# Fitting an antibody to beta-2-microglobulin

How can a binder cover exposed aromatic rings while satisfying the charged and polar groups beside them? That is the problem posed by this sheet and its adjoining loops on Xenopus laevis beta-2-microglobulin. All structures and outcomes here are computed predictions, untested by experiment.

Target: ESNISPPVVKVYTAEPVDFGKTNEVICYVYNYHPPRLEMRLEKNGVEIPDCKQTDPSFQHNWKYYTTKSTHVHIDKGDKVECVVSHNGNPSKKYRLDIF

Starting antibody Fv: VH: QVQLVQSGAEVKKPGASVKVSCKASGYLRRFLGVNWMRQAPGQGLEWMGWIVTVIGEGTYADKFQGRVTFTLDTSISTAYMELSRLRSDDTAVYYCARGSIDLLGGPDYWGQGTLVTVSS VL: DVVMTQSPLSLPVTLGQPASISCRSSQSLLNIYGRNFLHWYLQKPGQSPQLLIYLASNRFSGVPDRFSGSGSGTDFTLKISRVEAEDVGVYYCMQIFQPPLTFGQGTKLEIK

Computed backbone of the complex, before any changes:
Amino acid sequence: ESNISPPVVKVYTAEPVDFGKTNEVICYVYNYHPPRLEMRLEKNGVEIPDCKQTDPSFQHNWKYYTTKSTHVHIDKGDKVECVVSHNGNPSKKYRLDIF
Amino acid sequence: QVQLVQSGAEVKKPGASVKVSCKASGYLRRFLGVNWMRQAPGQGLEWMGWIVTVIGEGTYADKFQGRVTFTLDTSISTAYMELSRLRSDDTAVYYCARGSIDLLGGPDYWGQGTLVTVSS
Amino acid sequence: DVVMTQSPLSLPVTLGQPASISCRSSQSLLNIYGRNFLHWYLQKPGQSPQLLIYLASNRFSGVPDRFSGSGSGTDFTLKISRVEAEDVGVYYCMQIFQPPLTFGQGTKLEIK
Repeated sequence: ESNISPPVVKVYTAEPVDFGKTNEVICYVYNYHPPRLEMRLEKNGVEIPDCKQTDPSFQHNWKYYTTKSTHVHIDKGDKVECVVSHNGNPSKKYRLDIF
Repeated sequence: QVQLVQSGAEVKKPGASVKVSCKASGYLRRFLGVNWMRQAPGQGLEWMGWIVTVIGEGTYADKFQGRVTFTLDTSISTAYMELSRLRSDDTAVYYCARGSIDLLGGPDYWGQGTLVTVSS
Repeated sequence: DVVMTQSPLSLPVTLGQPASISCRSSQSLLNIYGRNFLHWYLQKPGQSPQLLIYLASNRFSGVPDRFSGSGSGTDFTLKISRVEAEDVGVYYCMQIFQPPLTFGQGTKLEIK
């Protein structure tokens, strides 16, 4: 059986954050095995629907990566998070650093 | 749309190193990564590896492991490929290309290419 | 490594006629979600490669609809419904299923 490798998560935007404008938020999840993973993007605790997610792809040595992204209107004070559950484990929240 | 402009042609002697730059229009963070390929004269395309922009870590094809290094300078939207211990069979046109999320990191927009000639 | 084999390697075509290029991989490029990790490129004479088709069947932005891709698993086909003079060049398939990413040998399309 393969060793379990927990995901590493990076949450970032495609453009520098400019409050009051729409930006593409990307949750990049990598270095994980097995490929069983659930993820969602949230704004202020509410799931953002209809996000684009890529299929898990091989990174190296049977470790996978995936992304989930969407366009989000970001105002000052907003909390944007990527919520990730790997291999049936409890989910963890990763916050976009807006400031 | 996306433009990638590479540094000019180079002539090198065996044993030397070459560093090719690849300047992107706009912010590198829009890219998932930057792919590097080469094409020897009269030959097909060969993937050398890629670097993931948000991480700054390269993955290299085994053939080039130990001789090639990919780096990024995000402040000037530029990626670099350095190939060391050059041999005559490293003579090729070297290409950078954007890796986008939609293409799962695979190359979509390519630079114009940089000819590196290795001769004694 | 995943080996990509193209045929034919040389393809002379009459203007206005269809063309078909085959690409076969040494292992399946189909993931468990039903997507094929295969791209097609054209390198026109003296130019960098340009993307035509991604994920086996999706036409990239700005690519004419006379280009289409099909196939699954290990067998893939690029078709040009009506060849034009600007289609001359070398066509490559590329697998992006696993590193090292690999290209086919290329198919040189020429007008006869």

Numbering is sequential along each chain. Each variant is built on, and compared with, the best design so far, called the template.

## Heavy-chain V52→N + light-chain N31→R + Q98→F

Problem: Do these substitutions leave binding better or worse?

Solution: Far worse, by prediction. No reliable pose emerges to explain why. The original residues touch target Y28, D55 and F58, respectively, and all stay.

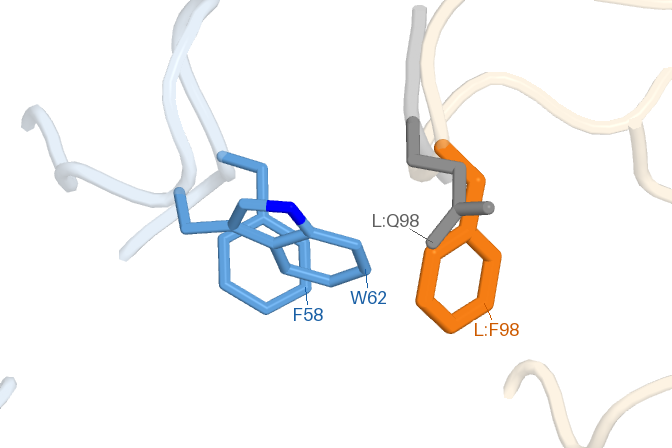
Light-chain Q98→F near target F58 and W62, with the old side chain gray, the new orange and target residues blue. The close-ups each come from a single predicted structure, whose polar contacts are dashed; the text goes by what most predictions agree on, which may be fewer bonds.

## Heavy-chain R30→K + W50→L + light-chain Y33→R

Problem: Is this variant a stronger binder or a weaker one?

Solution: Neither; predicted binding is similar, so the template stays. Heavy-chain K30 loses the salt bridge to target E15, and L50 leaves target Y65. A new bridge from light-chain R33 to target D55 may compensate.

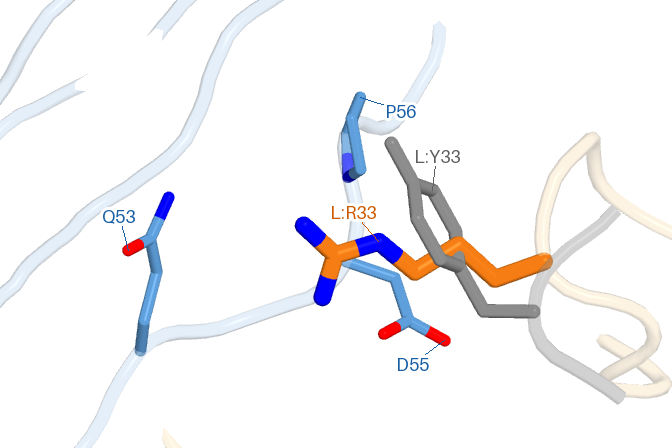
Light-chain Y33→R near target D55 and P56.

## Heavy-chain I55→V + L104→P + light-chain N31→S

Problem: Does this variant bind more tightly?

Solution: Yes, slightly, in the prediction, and it becomes the template. Heavy-chain V55 touches target Y28 as well as Y30, while light-chain S31 preserves the hydrogen bond to target D55. Heavy-chain P104 keeps leucine's contacts and may stiffen its loop.

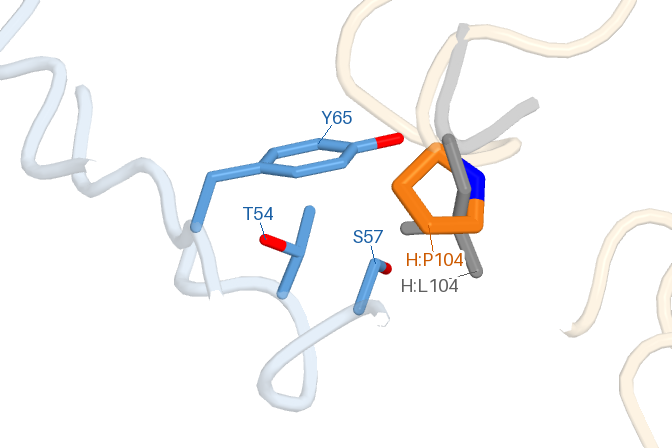
Heavy-chain L104→P near target T54 and Y65.

## Heavy-chain I101→L + G105→L + light-chain I32→S

Problem: Which way does binding move?

Solution: Predicted binding holds level, and the template stays. Heavy-chain L101 and L105 gain backbone hydrogen bonds to target T67 and Y65, perhaps offsetting contacts lost at heavy-chain P104 and light-chain position 32.

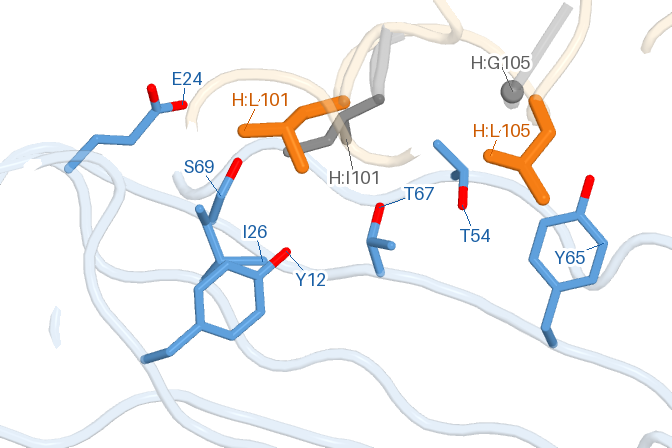
Heavy-chain I101→L + G105→L near target I26, Y65 and T67.

## Heavy-chain V55→I + P104→L + light-chain F37→R

Problem: Is binding better or worse than the template's?

Solution: Worse, as modelled, so the variant is dropped. Light-chain R37 gains polar bonds to target D55, P56 and S57, but heavy-chain R29 and I101 lose packing against target Y12 and T67, which may matter more.

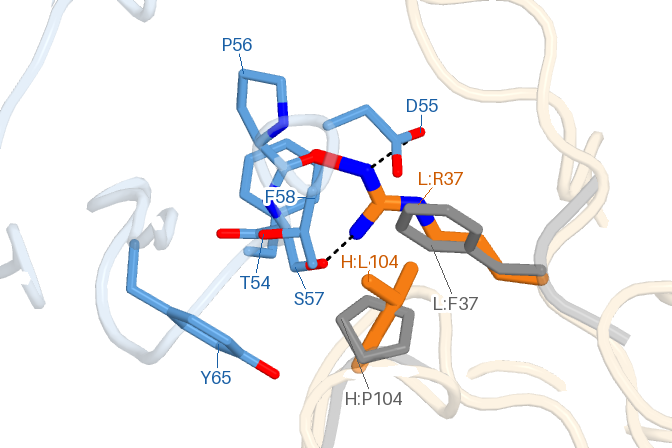
Light-chain F37→R + heavy-chain P104→L near target T54, D55 and S57.

## Heavy-chain R30→S + T53→V + light-chain F37→R

Problem: Which describes this variant, stronger or weaker?

Solution: Much stronger, by prediction, making it the template. Light-chain R37 replaces ring packing with hydrogen bonds to target S57 and the backbone of D55 and P56, a role suiting arginine's several donors. Heavy-chain S30 gives up the bridge to target E15, and heavy-chain V53 has no lasting target contact. No substitution can take sole credit.

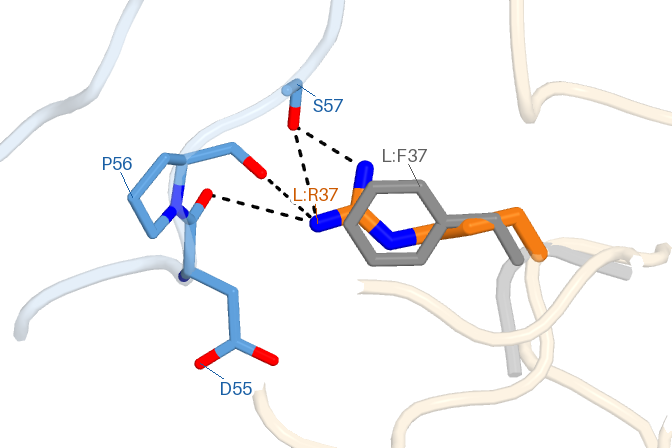
Light-chain F37→R near target D55, P56 and S57.

## Heavy-chain R29→N + light-chain R37→F + Q98→L

Problem: Is binding any tighter?

Solution: No, computed binding is essentially unchanged; the template stays. Light-chain F37 trades hydrogen bonds for packing, and L98 still meets target F58. Heavy-chain N29 settles against target Y12 and A14, possibly compensating.

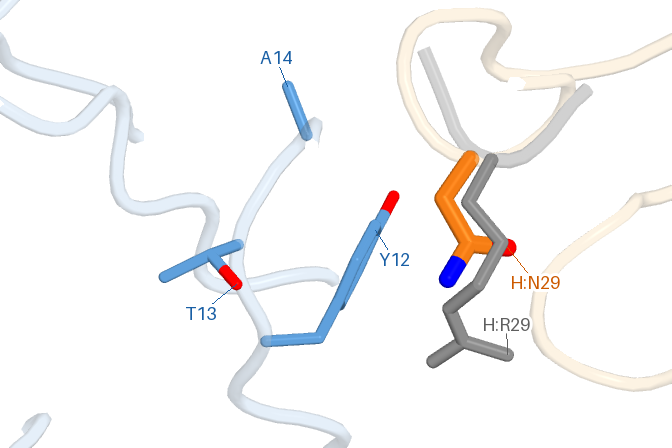
Heavy-chain R29→N near target Y12, T13 and A14.

## Heavy-chain W50→Y + D102→R + light-chain Q98→F

Problem: Does affinity go up or down?

Solution: Neither, as predicted, so nothing carries forward. Heavy-chain Y50 only grazes target Y65. Heavy-chain position 102 switches its salt bridge from target K52 to E24, suggesting that either charge can find a partner here.

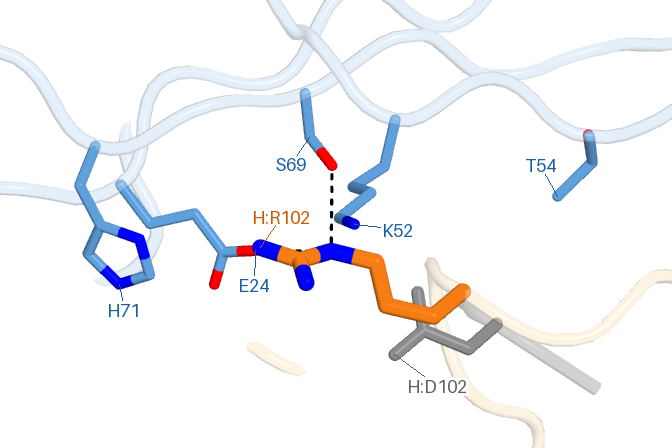
Heavy-chain D102→R near target E24, K52 and S69.

## Heavy-chain W50→F + V54→W + V55→W

Problem: Do these substitutions help or hurt?

Solution: They hurt predicted binding greatly and are discarded. The template's valines lie against target K10, Y12, Y28 and Y30. Two tryptophans may crowd that surface, though the new pose is too uncertain to tell.

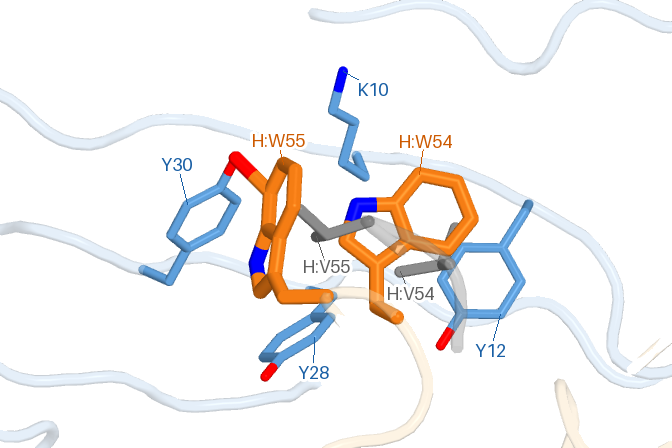
Heavy-chain V54→W + V55→W near target K10, Y12, Y28 and Y30.

## Heavy-chain V55→I + light-chain S31→N + L101→R

Problem: Is this a stronger or weaker binder?

Solution: A stronger one, as modelled, and the new template. Light-chain R101 hydrogen-bonds to target Y65, where leucine makes no stable contact. That reach may help, although the other two substitutions, both restoring starting residues, could contribute: heavy-chain I55 now touches target K10.

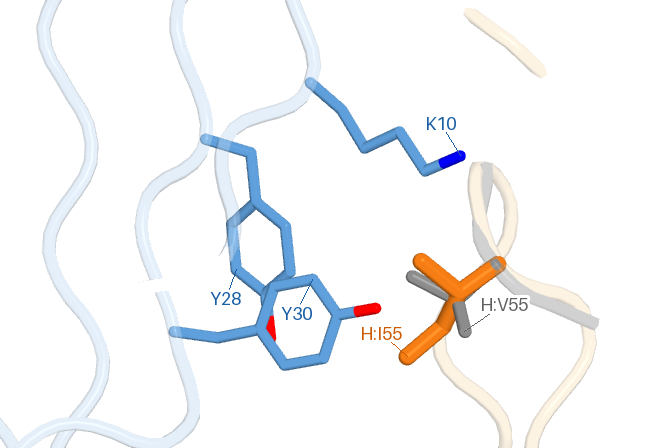
Heavy-chain V55→I near target K10, Y28 and Y30.

## Heavy-chain L32→Q + light-chain N31→D + F97→L

Problem: Does this variant hold the target more tightly?

Solution: No; predicted binding is far weaker, and the template stays. Light-chain D31 puts a negative charge beside target D55, probably repelling it. Heavy-chain Q32 loses packing against target Y28 and Y65, and light-chain L97 scarcely reaches target F58.

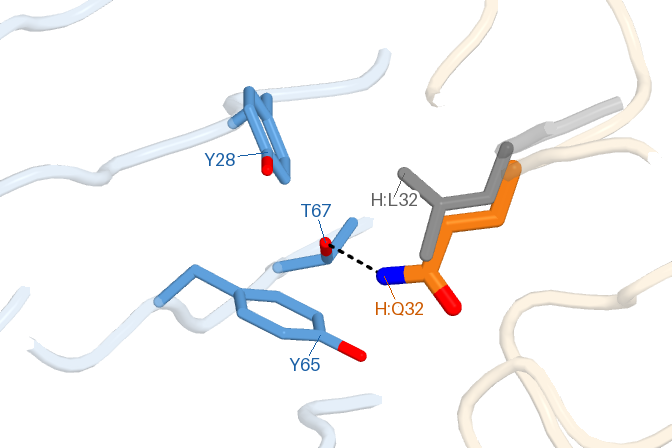
Heavy-chain L32→Q near target Y28, Y65 and T67.

## Heavy-chain V54→E + I101→L + P104→Y

Problem: In which direction does binding shift?

Solution: Sharply downward, by computation, so the template stays. Heavy-chain E54 loses target Y28, whose ring probably prefers a nonpolar neighbour. Heavy-chain Y104 hydrogen-bonds to target D55 while light-chain N31 loses that bond, suggesting competition.

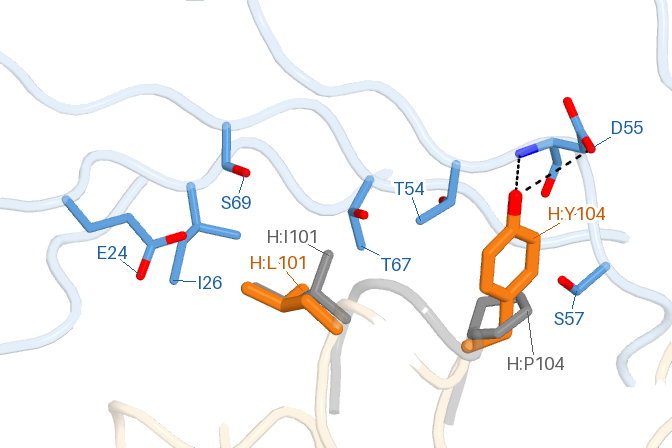
Heavy-chain I101→L + P104→Y near target I26, T54 and D55.

## Heavy-chain Y27→N + V52→I + G105→Q

Problem: Does binding end up better or worse?

Solution: Neither; predicted binding looks about equal, and the template stays. Heavy-chain N27 exchanges packing against target P16 for hydrogen bonds to A14 and E15, perhaps an even trade. Heavy-chain I52 keeps target Y28, and Q105 reaches target T54.

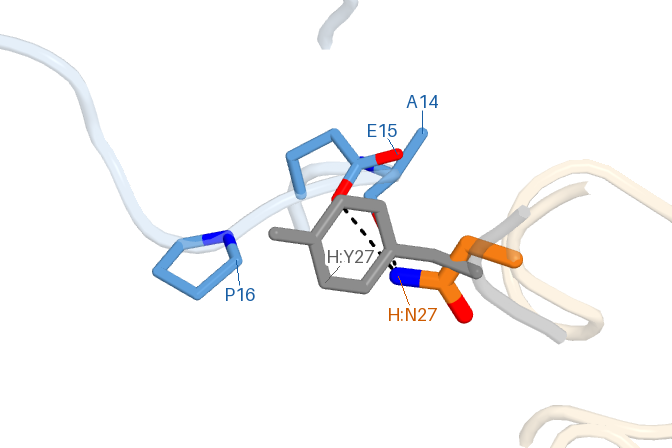
Heavy-chain Y27→N near target A14, E15 and P16.

## Heavy-chain G56→D + P104→T + light-chain R101→Y

Problem: Is this variant stronger or weaker than the template?

Solution: Neither; it binds equivalently in the prediction and is set aside. Heavy-chain T104 keeps proline's contacts, and D56 makes no steady ones. Light-chain Y101 loses the hydrogen bond to target Y65, so that bond appears dispensable here.

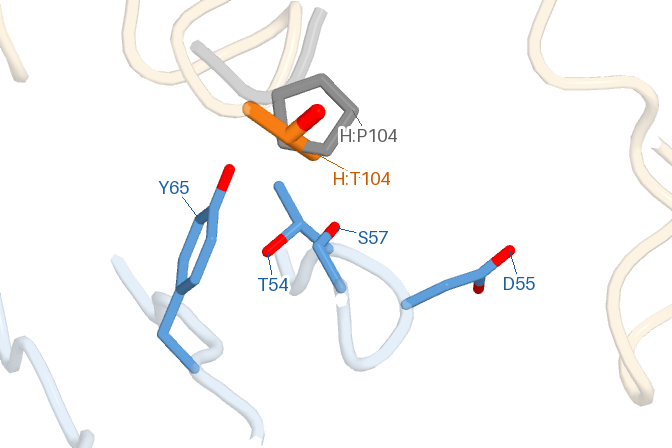
Heavy-chain P104→T near target T54 and Y65.

## Heavy-chain V53→T + P104→I + light-chain R37→F

Problem: Do these substitutions tighten binding?

Solution: No; modelled binding is much weaker, so the template stays. Light-chain F37 forfeits hydrogen bonds to target P56 and S57, yet an earlier variant tolerates that reversal. Heavy-chain I104 keeps proline's contacts. Heavy-chain V53 may matter indirectly, through loop shape, but contacts leave this unresolved.

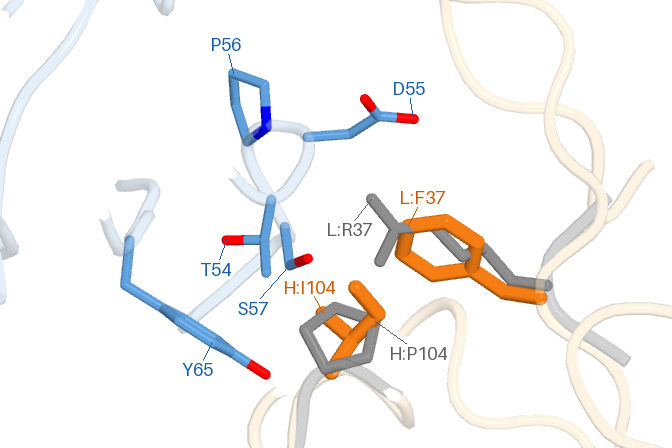
Heavy-chain P104→I + light-chain R37→F near target T54, S57 and Y65.

## Heavy-chain S30→W + L32→R + P104→Y

Problem: Does binding rise or fall?

Solution: Predicted binding falls steeply, and the variant is dropped. Larger side chains replace those meeting target A14, Y28 and T54. Crowding or a buried charge is plausible, but no dependable pose confirms either.

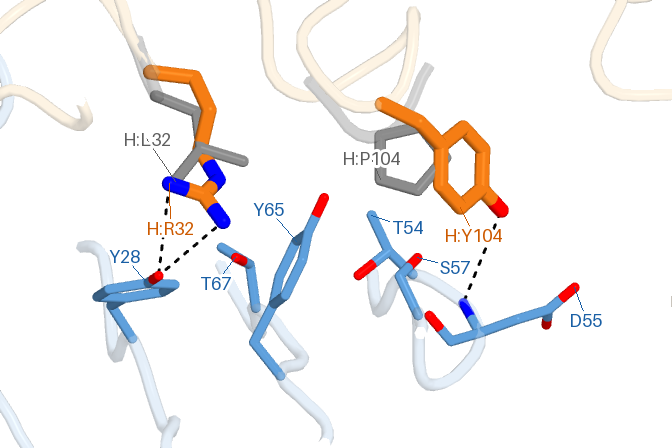
Heavy-chain L32→R + P104→Y near target Y28, T54 and Y65.

## Heavy-chain R29→I + S30→M + light-chain F97→K

Problem: Does this variant bind better or worse?

Solution: Far worse, by prediction; the template stays. Light-chain K97 puts a charge in place of the ring against target F58, which may be costly, though the pose is too uncertain to assign blame.

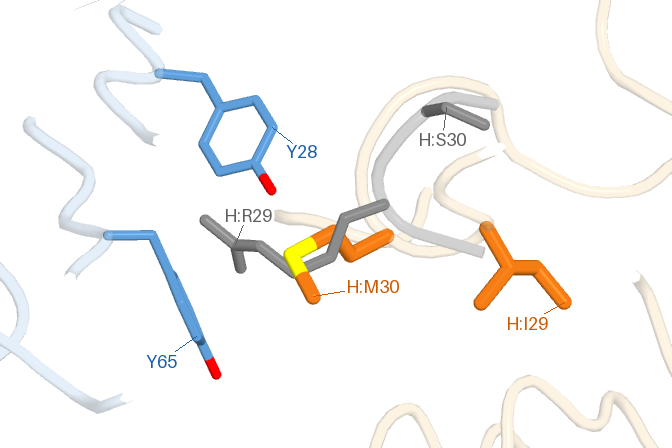
Heavy-chain R29→I + S30→M with target Y28 and Y65, the old binder overlaid on the new pose.

## What this target wants

The best design, predicted to bind far better than the start, carries heavy-chain R30→S + T53→V + L104→P and light-chain F37→R + L101→R.

Final sequence: VH: QVQLVQSGAEVKKPGASVKVSCKASGYLRSFLGVNWMRQAPGQGLEWMGWIVVVIGEGTYADKFQGRVTFTLDTSISTAYMELSRLRSDDTAVYYCARGSIDLPGGPDYWGQGTLVTVSS VL: DVVMTQSPLSLPVTLGQPASISCRSSQSLLNIYGRNRLHWYLQKPGQSPQLLIYLASNRFSGVPDRFSGSGSGTDFTLKISRVEAEDVGVYYCMQIFQPPRTFGQGTKLEIK

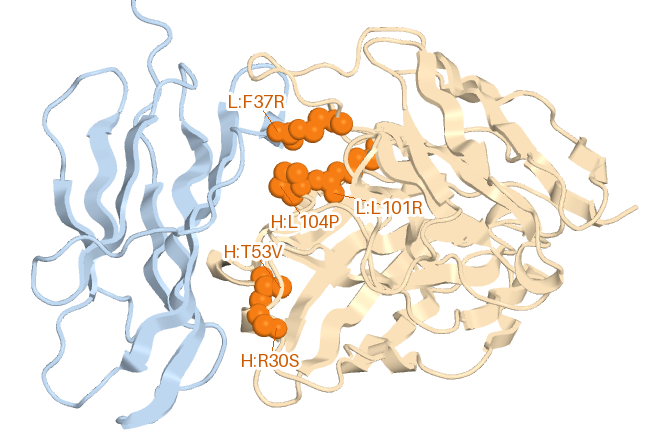
The final complex, target pale blue and binder pale orange, with side chains that differ from the start as orange spheres.

The predictions favor moderately sized nonpolar side chains at heavy-chain 32, 52, 54, 55 and 101, covering target I26 and the sheet's tyrosines, with light-chain F97 and P99 against target F58. Around target D55, P56 and S57, they favor hydrogen-bond donors and positive charge: asparagine or serine at light-chain 31, and arginine at 35 and 37. The benefit of light-chain R37 depends on context, appearing alongside heavy-chain S30 and V53. Heavy-chain 102 seems to accept either charge, and 104 accepts proline or threonine.

Though always from combined substitutions, the predictions argue against negative charge beside target D55, bulky replacements at heavy-chain 30, 54 and 55, tyrosine at heavy-chain 104, and polar replacements for the residues covering target Y28 or for light-chain F97.